# A minibinder against a SprT-like protein

Target, a SprT-like domain-containing protein from Candidatus Giovannonibacteria: MSGDRLLDDMFKVLVEVLRKEIRAIYLKKDLRYPDKYRRALDGLLIEDDAAIYLNKPKHGSEHPLILSSLIHELLHRALGRSSEWEIRSLEKSLFDRRTGFTNEQKRYFAKYIPKHTVKYGPNLDMKGSK

Starting binder, 82 residues: MSEETELIRNAMLIRAIKKSIDEIIKDPEKFEELKEVFEEFVKLLKEGEKVKIKEEDKEFILKNVKRFGLDYEEVKKILEEN

Computed backbone of the complex, before any changes:
């Protein structure tokens, strides 16, 4: 793996969640929080459906940005009692160029990012993550 | 969340904050969350969980243990036994 046991353990936690608990991953243009302000979202985990929605950036298919959003939602599923600040701190650490996940580890998750967007998803829970 | 997953989360959080510790300490809300993470991490290590901790991370923990109101010698002993 990476020679860093703590990183490898975190990788295994997220892989287990991705493979065993997540039923669907969707890529969506203009992903919005379903409240009256319709705030933009980078990602959204619908717990009841075990589905993750990822926001496609307007300026191309920036896989690193989409991948970071995927990891963010996986962290929420794996570490459900953690605050948003804690999740963002972990996400930043896992993507640190020197000390974060290896390219091989990142490529594992990148395989799950859909190539095409959807126009609609399942009905969205008002309490989605992010 | 299992104890093993929680220990992994806490150890990763400690690594994540060492770049920003001065900023975090100035924000009382973030400081209290970080203090809780350190306390929980130390508690889990006392309960016998074995996690490989890099020497750099051990040094970071020890440098900051007093800022969080923890007993330096107790934490040092725990890290040496882990």
């Amino acid at each position: 793996m990476s020679g860093d046991r703590l990183l490898d353990d975190m990788f295994k936690v997220l892989v287990e969640v991705l493979r065993k608990e997540i039923r669907a991953i969707y890529l969506k243009k203009d992903l919005r929080y379903p409240d009256k302000y319709r705030r933009a979202l980078d990602g959204l985990l619908i717990e009841d459906d075990a589905a993750i929605y990822l926001n496609k950036p307007k300026h191309g298919s920036e896989h690193p940005l989409i991948l970071s959003s995927l990891i963010h939602e996986l962290l929420h599923r794996a570490l459900g009692r953690s605050s948003e600040w804690e999740i963002r701190s972990l996400e930043k650490s896992l993507f640190d160029r020197r000390t974060g996940f290896t390219n091989e580890q990142k490529r594992y998750f990148a395989k799950y990012i859909p190539k095409h967007t959807v126009k609609y998803g399942p009905n969205l829970d008002m309490k989605g993550s992010k | 969340m299992s104890e093993e997953t929680e220990l992994i989360r806490n150890a990763m959080l400690i690594r994540a904050i060492k770049k920003s510790i001065d900023e975090i300490i100035k924000d009382p809300e973030k400081f209290e969350e970080l203090k809780e993470v350190f306390e929980e991490f130390v508690k889990l290590l006392k309960e016998g969980e074995k996690v490989k901790i890099k020497e750099e991370d051990k040094e970071f923990i020890l440098k900051n243990v007093k800022r969080f109101g923890l007993d330096y010698e107790e934490v040092k002993k725990i890290l040496e036994e882990n």

The target site combines a hydrophobic patch (Leu6, Leu7, Met10, Leu79, Leu90) with Trp85 and several acidic residues. The binder lays helix 1 across the patch, while helix 2 reaches target Trp85.

All structures and binding effects here are computed predictions, not experimental measurements. Each variant edits the best binder so far, called the incumbent.

## Helix 1 and the scaffold

What happens when binder Met1 goes to Gln and Met12 to Gly?

Result: The variant ranks far lower, with no reliable placement on the target. Met1 rests against target Leu79, and Met12 against target Leu6, Leu7, Met10 and Leu90. Glycine probably leaves a cavity and loosens the helix, though either edit could contribute.

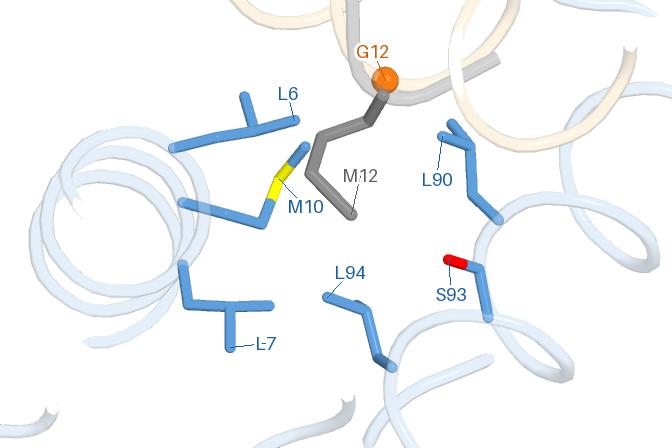
Met12 to Gly near target Leu6, Leu7, Met10 and Leu90, with the old side chain gray, the new residue orange and the target blue. In every panel, a dashed line is a polar contact in that particular model; the text goes by what most predictions agree on, which may be fewer bonds.

How does Lys19 to Tyr fare?

Result: A large predicted loss. Lysine forms a salt bridge with target Asp96, and the tyrosine variant has no convincing bound position. Lost charge or the ring's bulk may be responsible.

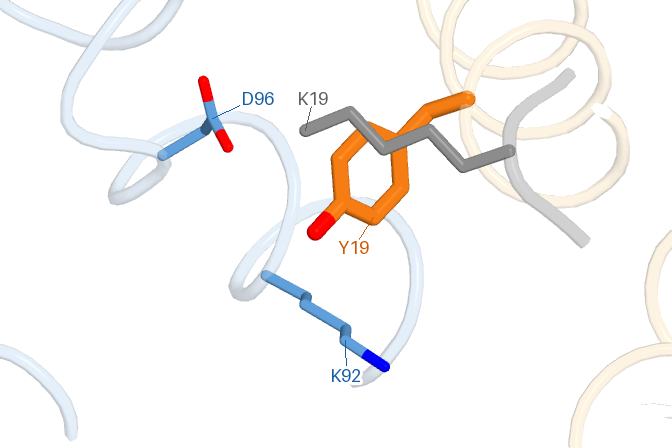
Lys19 to Tyr beside target Lys92 and Asp96.

What about Glu49 to Leu in a loop, with Val65 to Leu in helix 3?

Result: This far better predicted binder becomes the incumbent. Neither position contacts the target consistently, before or after. Elsewhere, binder Lys19 now nestles against target Asp96, and binder Glu23 approaches that same acid. These contacts hardly explain the gain, which may come through the binder's fold.

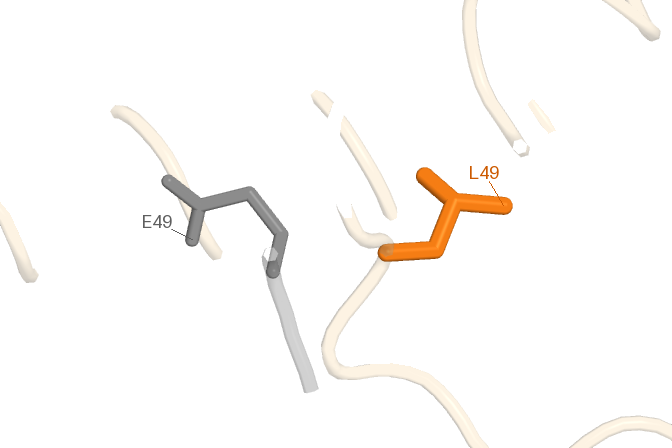
Glu49 to Leu, with the old binder overlaid on the new pose and no target residue nearby.

What follows from Arg9 to Gln?

Result: Binding is predicted to be much weaker, and the docking becomes uncertain. In the incumbent, arginine lies against target Leu79, hydrogen-bonds to target Ser82 and forms a salt bridge with target Glu86. Shorter, neutral glutamine cannot supply that whole combination.

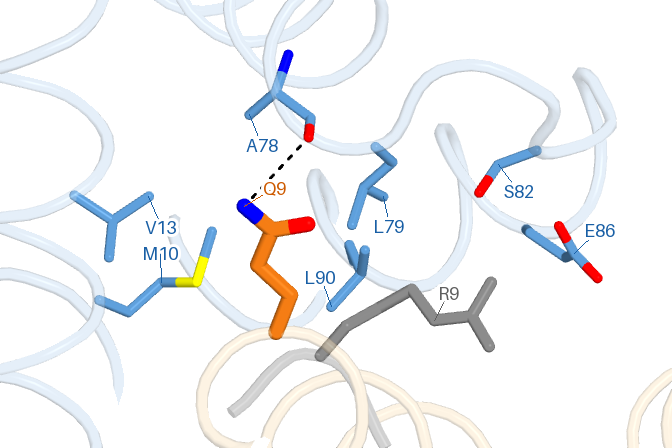
Arg9 to Gln among target Leu79, Ser82 and Glu86.

How do Ala16 to Ile and Glu23 to Ile compare with the incumbent?

Result: The pair ranks far lower and yields no dependable complex. Ala16 sits against target Ser89, where a branched side chain may not fit, while Glu23 pairs with target Lys92 through a charge that isoleucine lacks. Their effects cannot be separated.

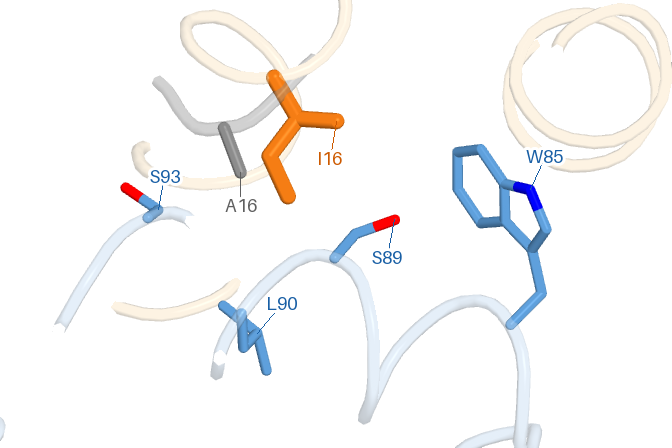
Ala16 to Ile, overlaid on the earlier pose, near target Trp85, Ser89 and Leu90.

What does Arg9 to Tyr do?

Result: It is expected to hurt greatly, leaving the binding mode unresolved. Tyrosine offers packing surface and a hydrogen-bonding group, so the trouble may be its rigid shape or its lack of charge opposite target Glu86.

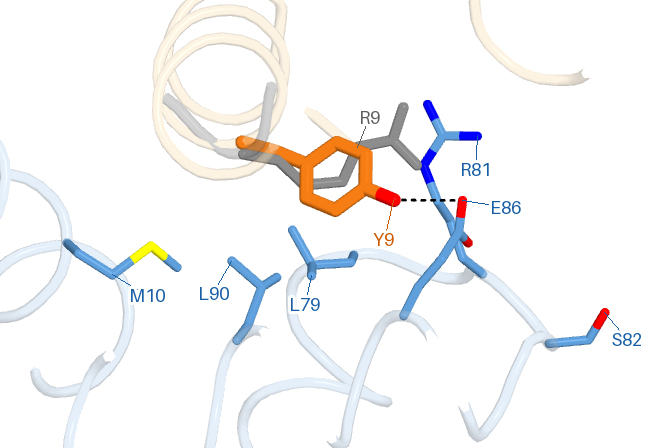
Arg9 to Tyr near target Leu79, Ser82 and Glu86.

And Ile78 to Leu, in binder helix 4?

Result: A predicted gain, which is carried forward. Neither side chain keeps contact with the target. Binder Glu36 now touches target Trp85, while binder Lys19 nears the similarly charged target Arg98. Repacking within the binder is a plausible, indirect cause.

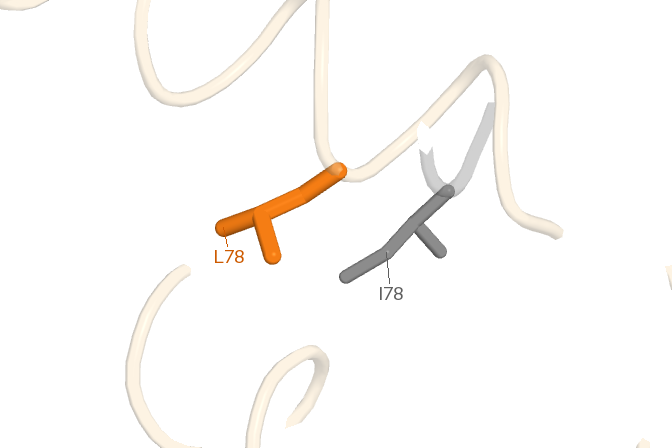
Ile78 to Leu, with no target residue close enough to draw.

Where does Glu23 to Gly, with Val37 to Ile in helix 2, leave the design?

Result: It ranks lower. Glycine gives up the salt bridge to target Lys92, although like-charge pairings with target Asp96 and Arg98 also disappear. Binder residue 37 only grazes target Trp85 either way. Glycine may destabilize helix 1, but its effect is not isolated.

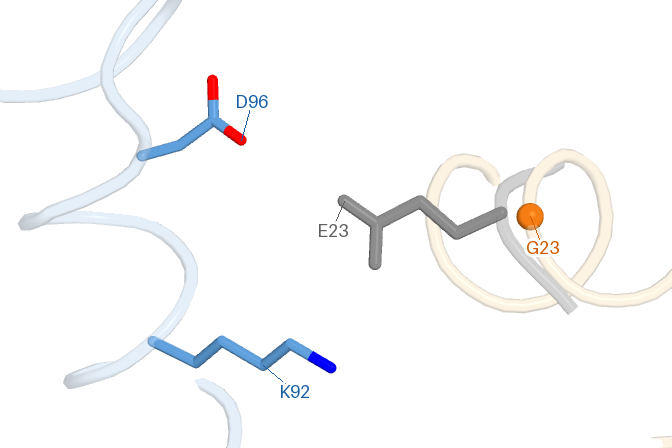
Glu23 to Gly beside target Lys92 and Asp96.

## Around the hydrophobic patch

What comes of Leu13 to Ile with Arg15 to Leu?

Result: A much poorer predicted binder, with no trustworthy placement. Leu13 fits against target Glu86 and Leu90, while Arg15 touches target Leu6 and forms a salt bridge with target Asp4. Altered branching, lost charge or both could be the cause.

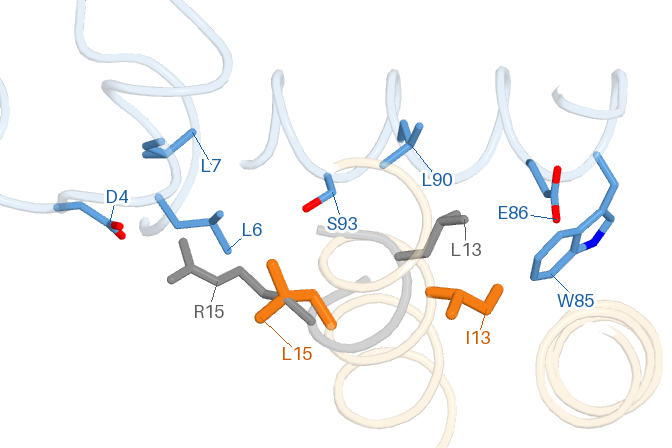
Arg15 to Leu and Leu13 to Ile, overlaid on the earlier pose, near target Asp4, Leu6, Glu86 and Leu90.

How about Ile8 to Leu with Leu13 to Tyr?

Result: The variant ranks far lower, and its position is uncertain. Ile8 meets target Asp9 and Met10, and leucine presents a different shape there. Tyrosine may crowd target Glu86 and Leu90. Neither edit is tested alone.

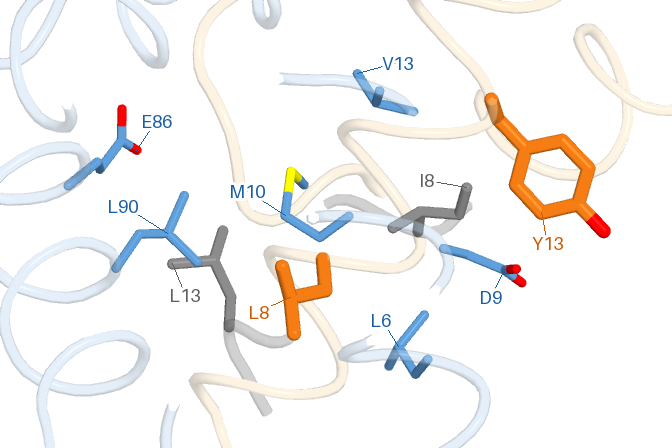
Ile8 to Leu and Leu13 to Tyr near target Asp9, Met10, Glu86 and Leu90.

What is the effect of Arg9 to Leu?

Result: A large predicted loss, without a settled complex. Leucine could suit target Leu79 but offers no polar partner for target Ser82 or Glu86. Together, the glutamine, tyrosine and leucine variants suggest a need for arginine's reach and charge.

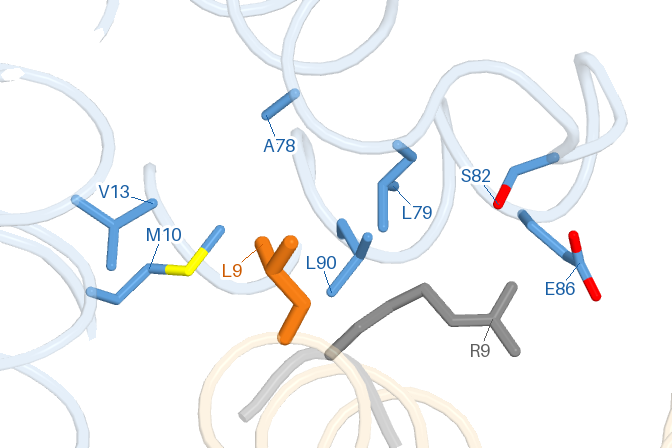
Arg9 to Leu among target Leu79, Ser82 and Glu86.

What if Ala11 goes to Met and Glu40 to Lys?

Result: The variant is predicted to bind far more weakly and cannot be placed reliably. Ala11 abuts target Leu6, where methionine may lack room. Glu40 lies against target Trp85, and reversing its charge might also disturb helix 2.

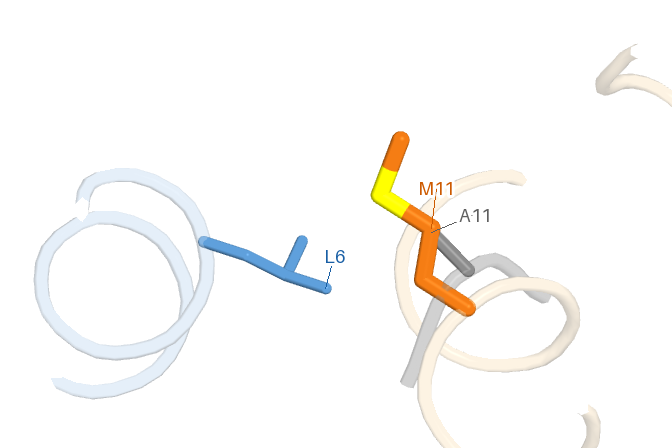
Ala11 to Met, overlaid on the earlier pose, beside target Leu6.

How do Ile8 to Tyr and Val37 to Trp perform?

Result: Together they are expected to hurt badly, and no clear binding mode emerges. Ile8 already fits against target Asp9 and Met10, while Val37 brushes target Trp85. Either ring could be too bulky.

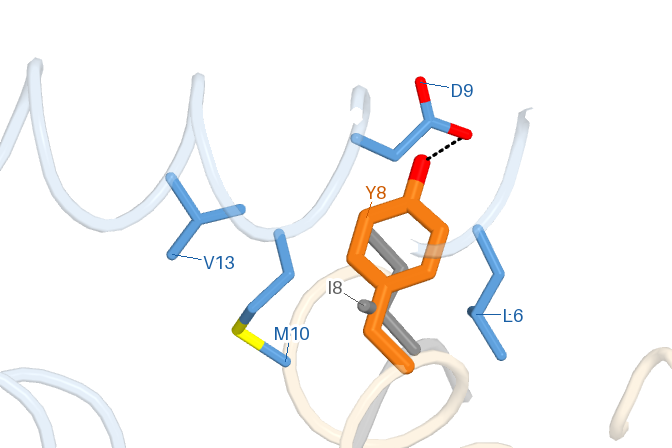
Ile8 to Tyr near target Leu6, Asp9, Met10 and Val13.

## Around target Trp85

What happens with Ile17 to Asn and Val37 to Ile?

Result: The pair ranks higher and becomes the incumbent. Asn17 retains contact with target Trp85, and Ile37 now reaches target Glu86. Binder Thr5 meets target Val13, binder Lys30 meets target Trp85, and binder Glu33 hydrogen-bonds to target Ser83.

The salt bridges to target Lys92 and Asp96 vanish, so neither seems essential. Ile37 also appears in the lower-ranked Gly23 variant, so the accompanying edit seems to matter.

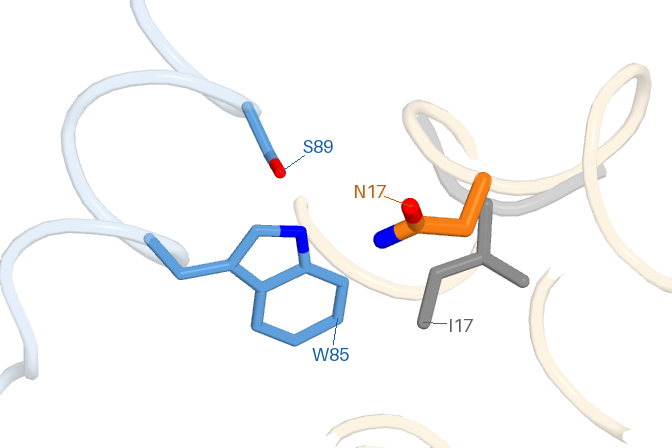
Ile17 to Asn beside target Trp85 and Ser89.

What about Glu33 to Arg, with Leu49 to Glu?

Result: The ranking is essentially unchanged, and the incumbent stays. Arg33 still touches target Trp85 and replaces a like-charge approach to target Glu86 with a salt bridge. However, the hydrogen bond to target Ser83 goes, as does binder Ile37's contact, perhaps offsetting that benefit. Binder residue 49 remains off the interface, and leucine there may be dispensable.

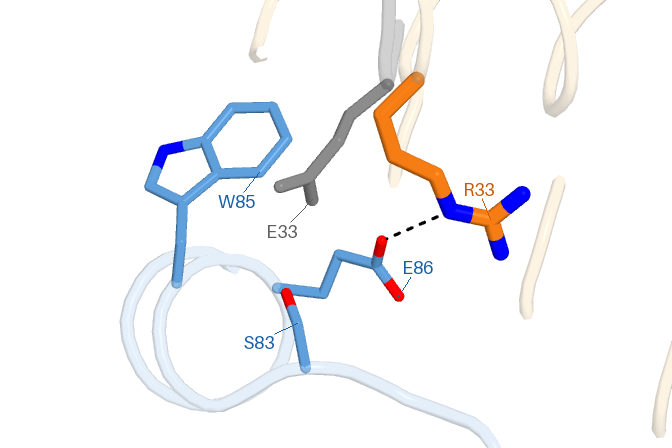
Glu33 to Arg near target Ser83, Trp85 and Glu86.

How does the design respond to Asn17 to Trp and Lys19 to Arg?

Result: It ranks far lower. Trp17 loses contact with target Trp85, while Arg19 remains near the positive target Arg98. Binder Ile37 now touches target Trp85, but binder Lys30 leaves it and the hydrogen bond to target Ser83 breaks. The new ring may displace helix 2, though Arg19 could contribute.

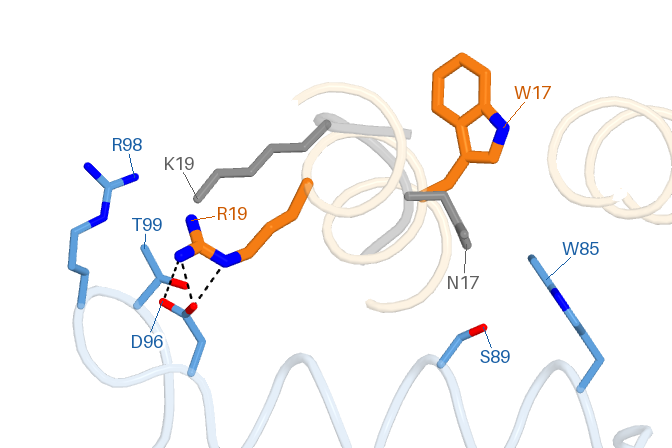
Lys19 to Arg and Asn17 to Trp near target Trp85, Asp96 and Arg98.

## The whole interface

The best design carries Ile17 to Asn, Val37 to Ile, Glu49 to Leu, Val65 to Leu and Ile78 to Leu. It ranks far above the start, with a confidently predicted interface.

Final binder: MSEETELIRNAMLIRANKKSIDEIIKDPEKFEELKEIFEEFVKLLKEGLKVKIKEEDKEFILKNLKRFGLDYEEVKKLLEEN

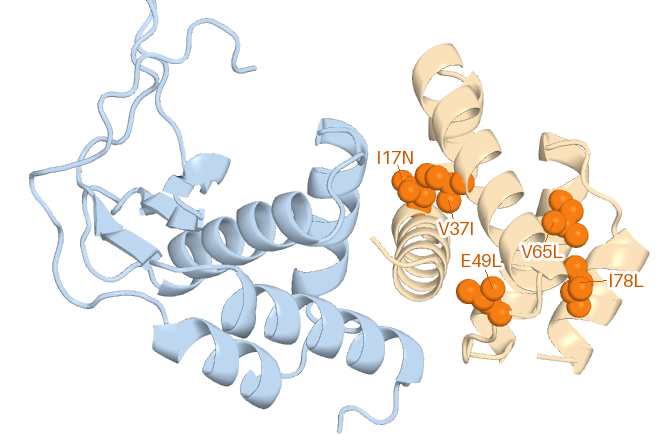
The final complex, with the target pale blue, the binder pale orange and the changed side chains as orange spheres.

The predictions favor keeping the nonpolar face of binder helix 1: Ile8, Met12 and Leu13 over the hydrophobic patch, with small alanines at 11 and 16. Binder Arg9 has the clearest support, spanning target Leu79, Ser82 and Glu86, while binder Arg15 complements target Asp4.

Around target Ser83, Trp85 and Glu86, they favor a compact binder Asn17 together with Ile37, and long side chains at binder positions 30 and 33. Leucines in binder helices 3 and 4 accompany predicted gains, so positions away from the interface deserve attention too.

The predictions argue against neutral replacements at binder position 9 and tyrosine at 19. With less certainty, because the edits come in pairs, they also discourage glycine in helix 1 and added bulk at positions 8, 11, 13, 16 and 17.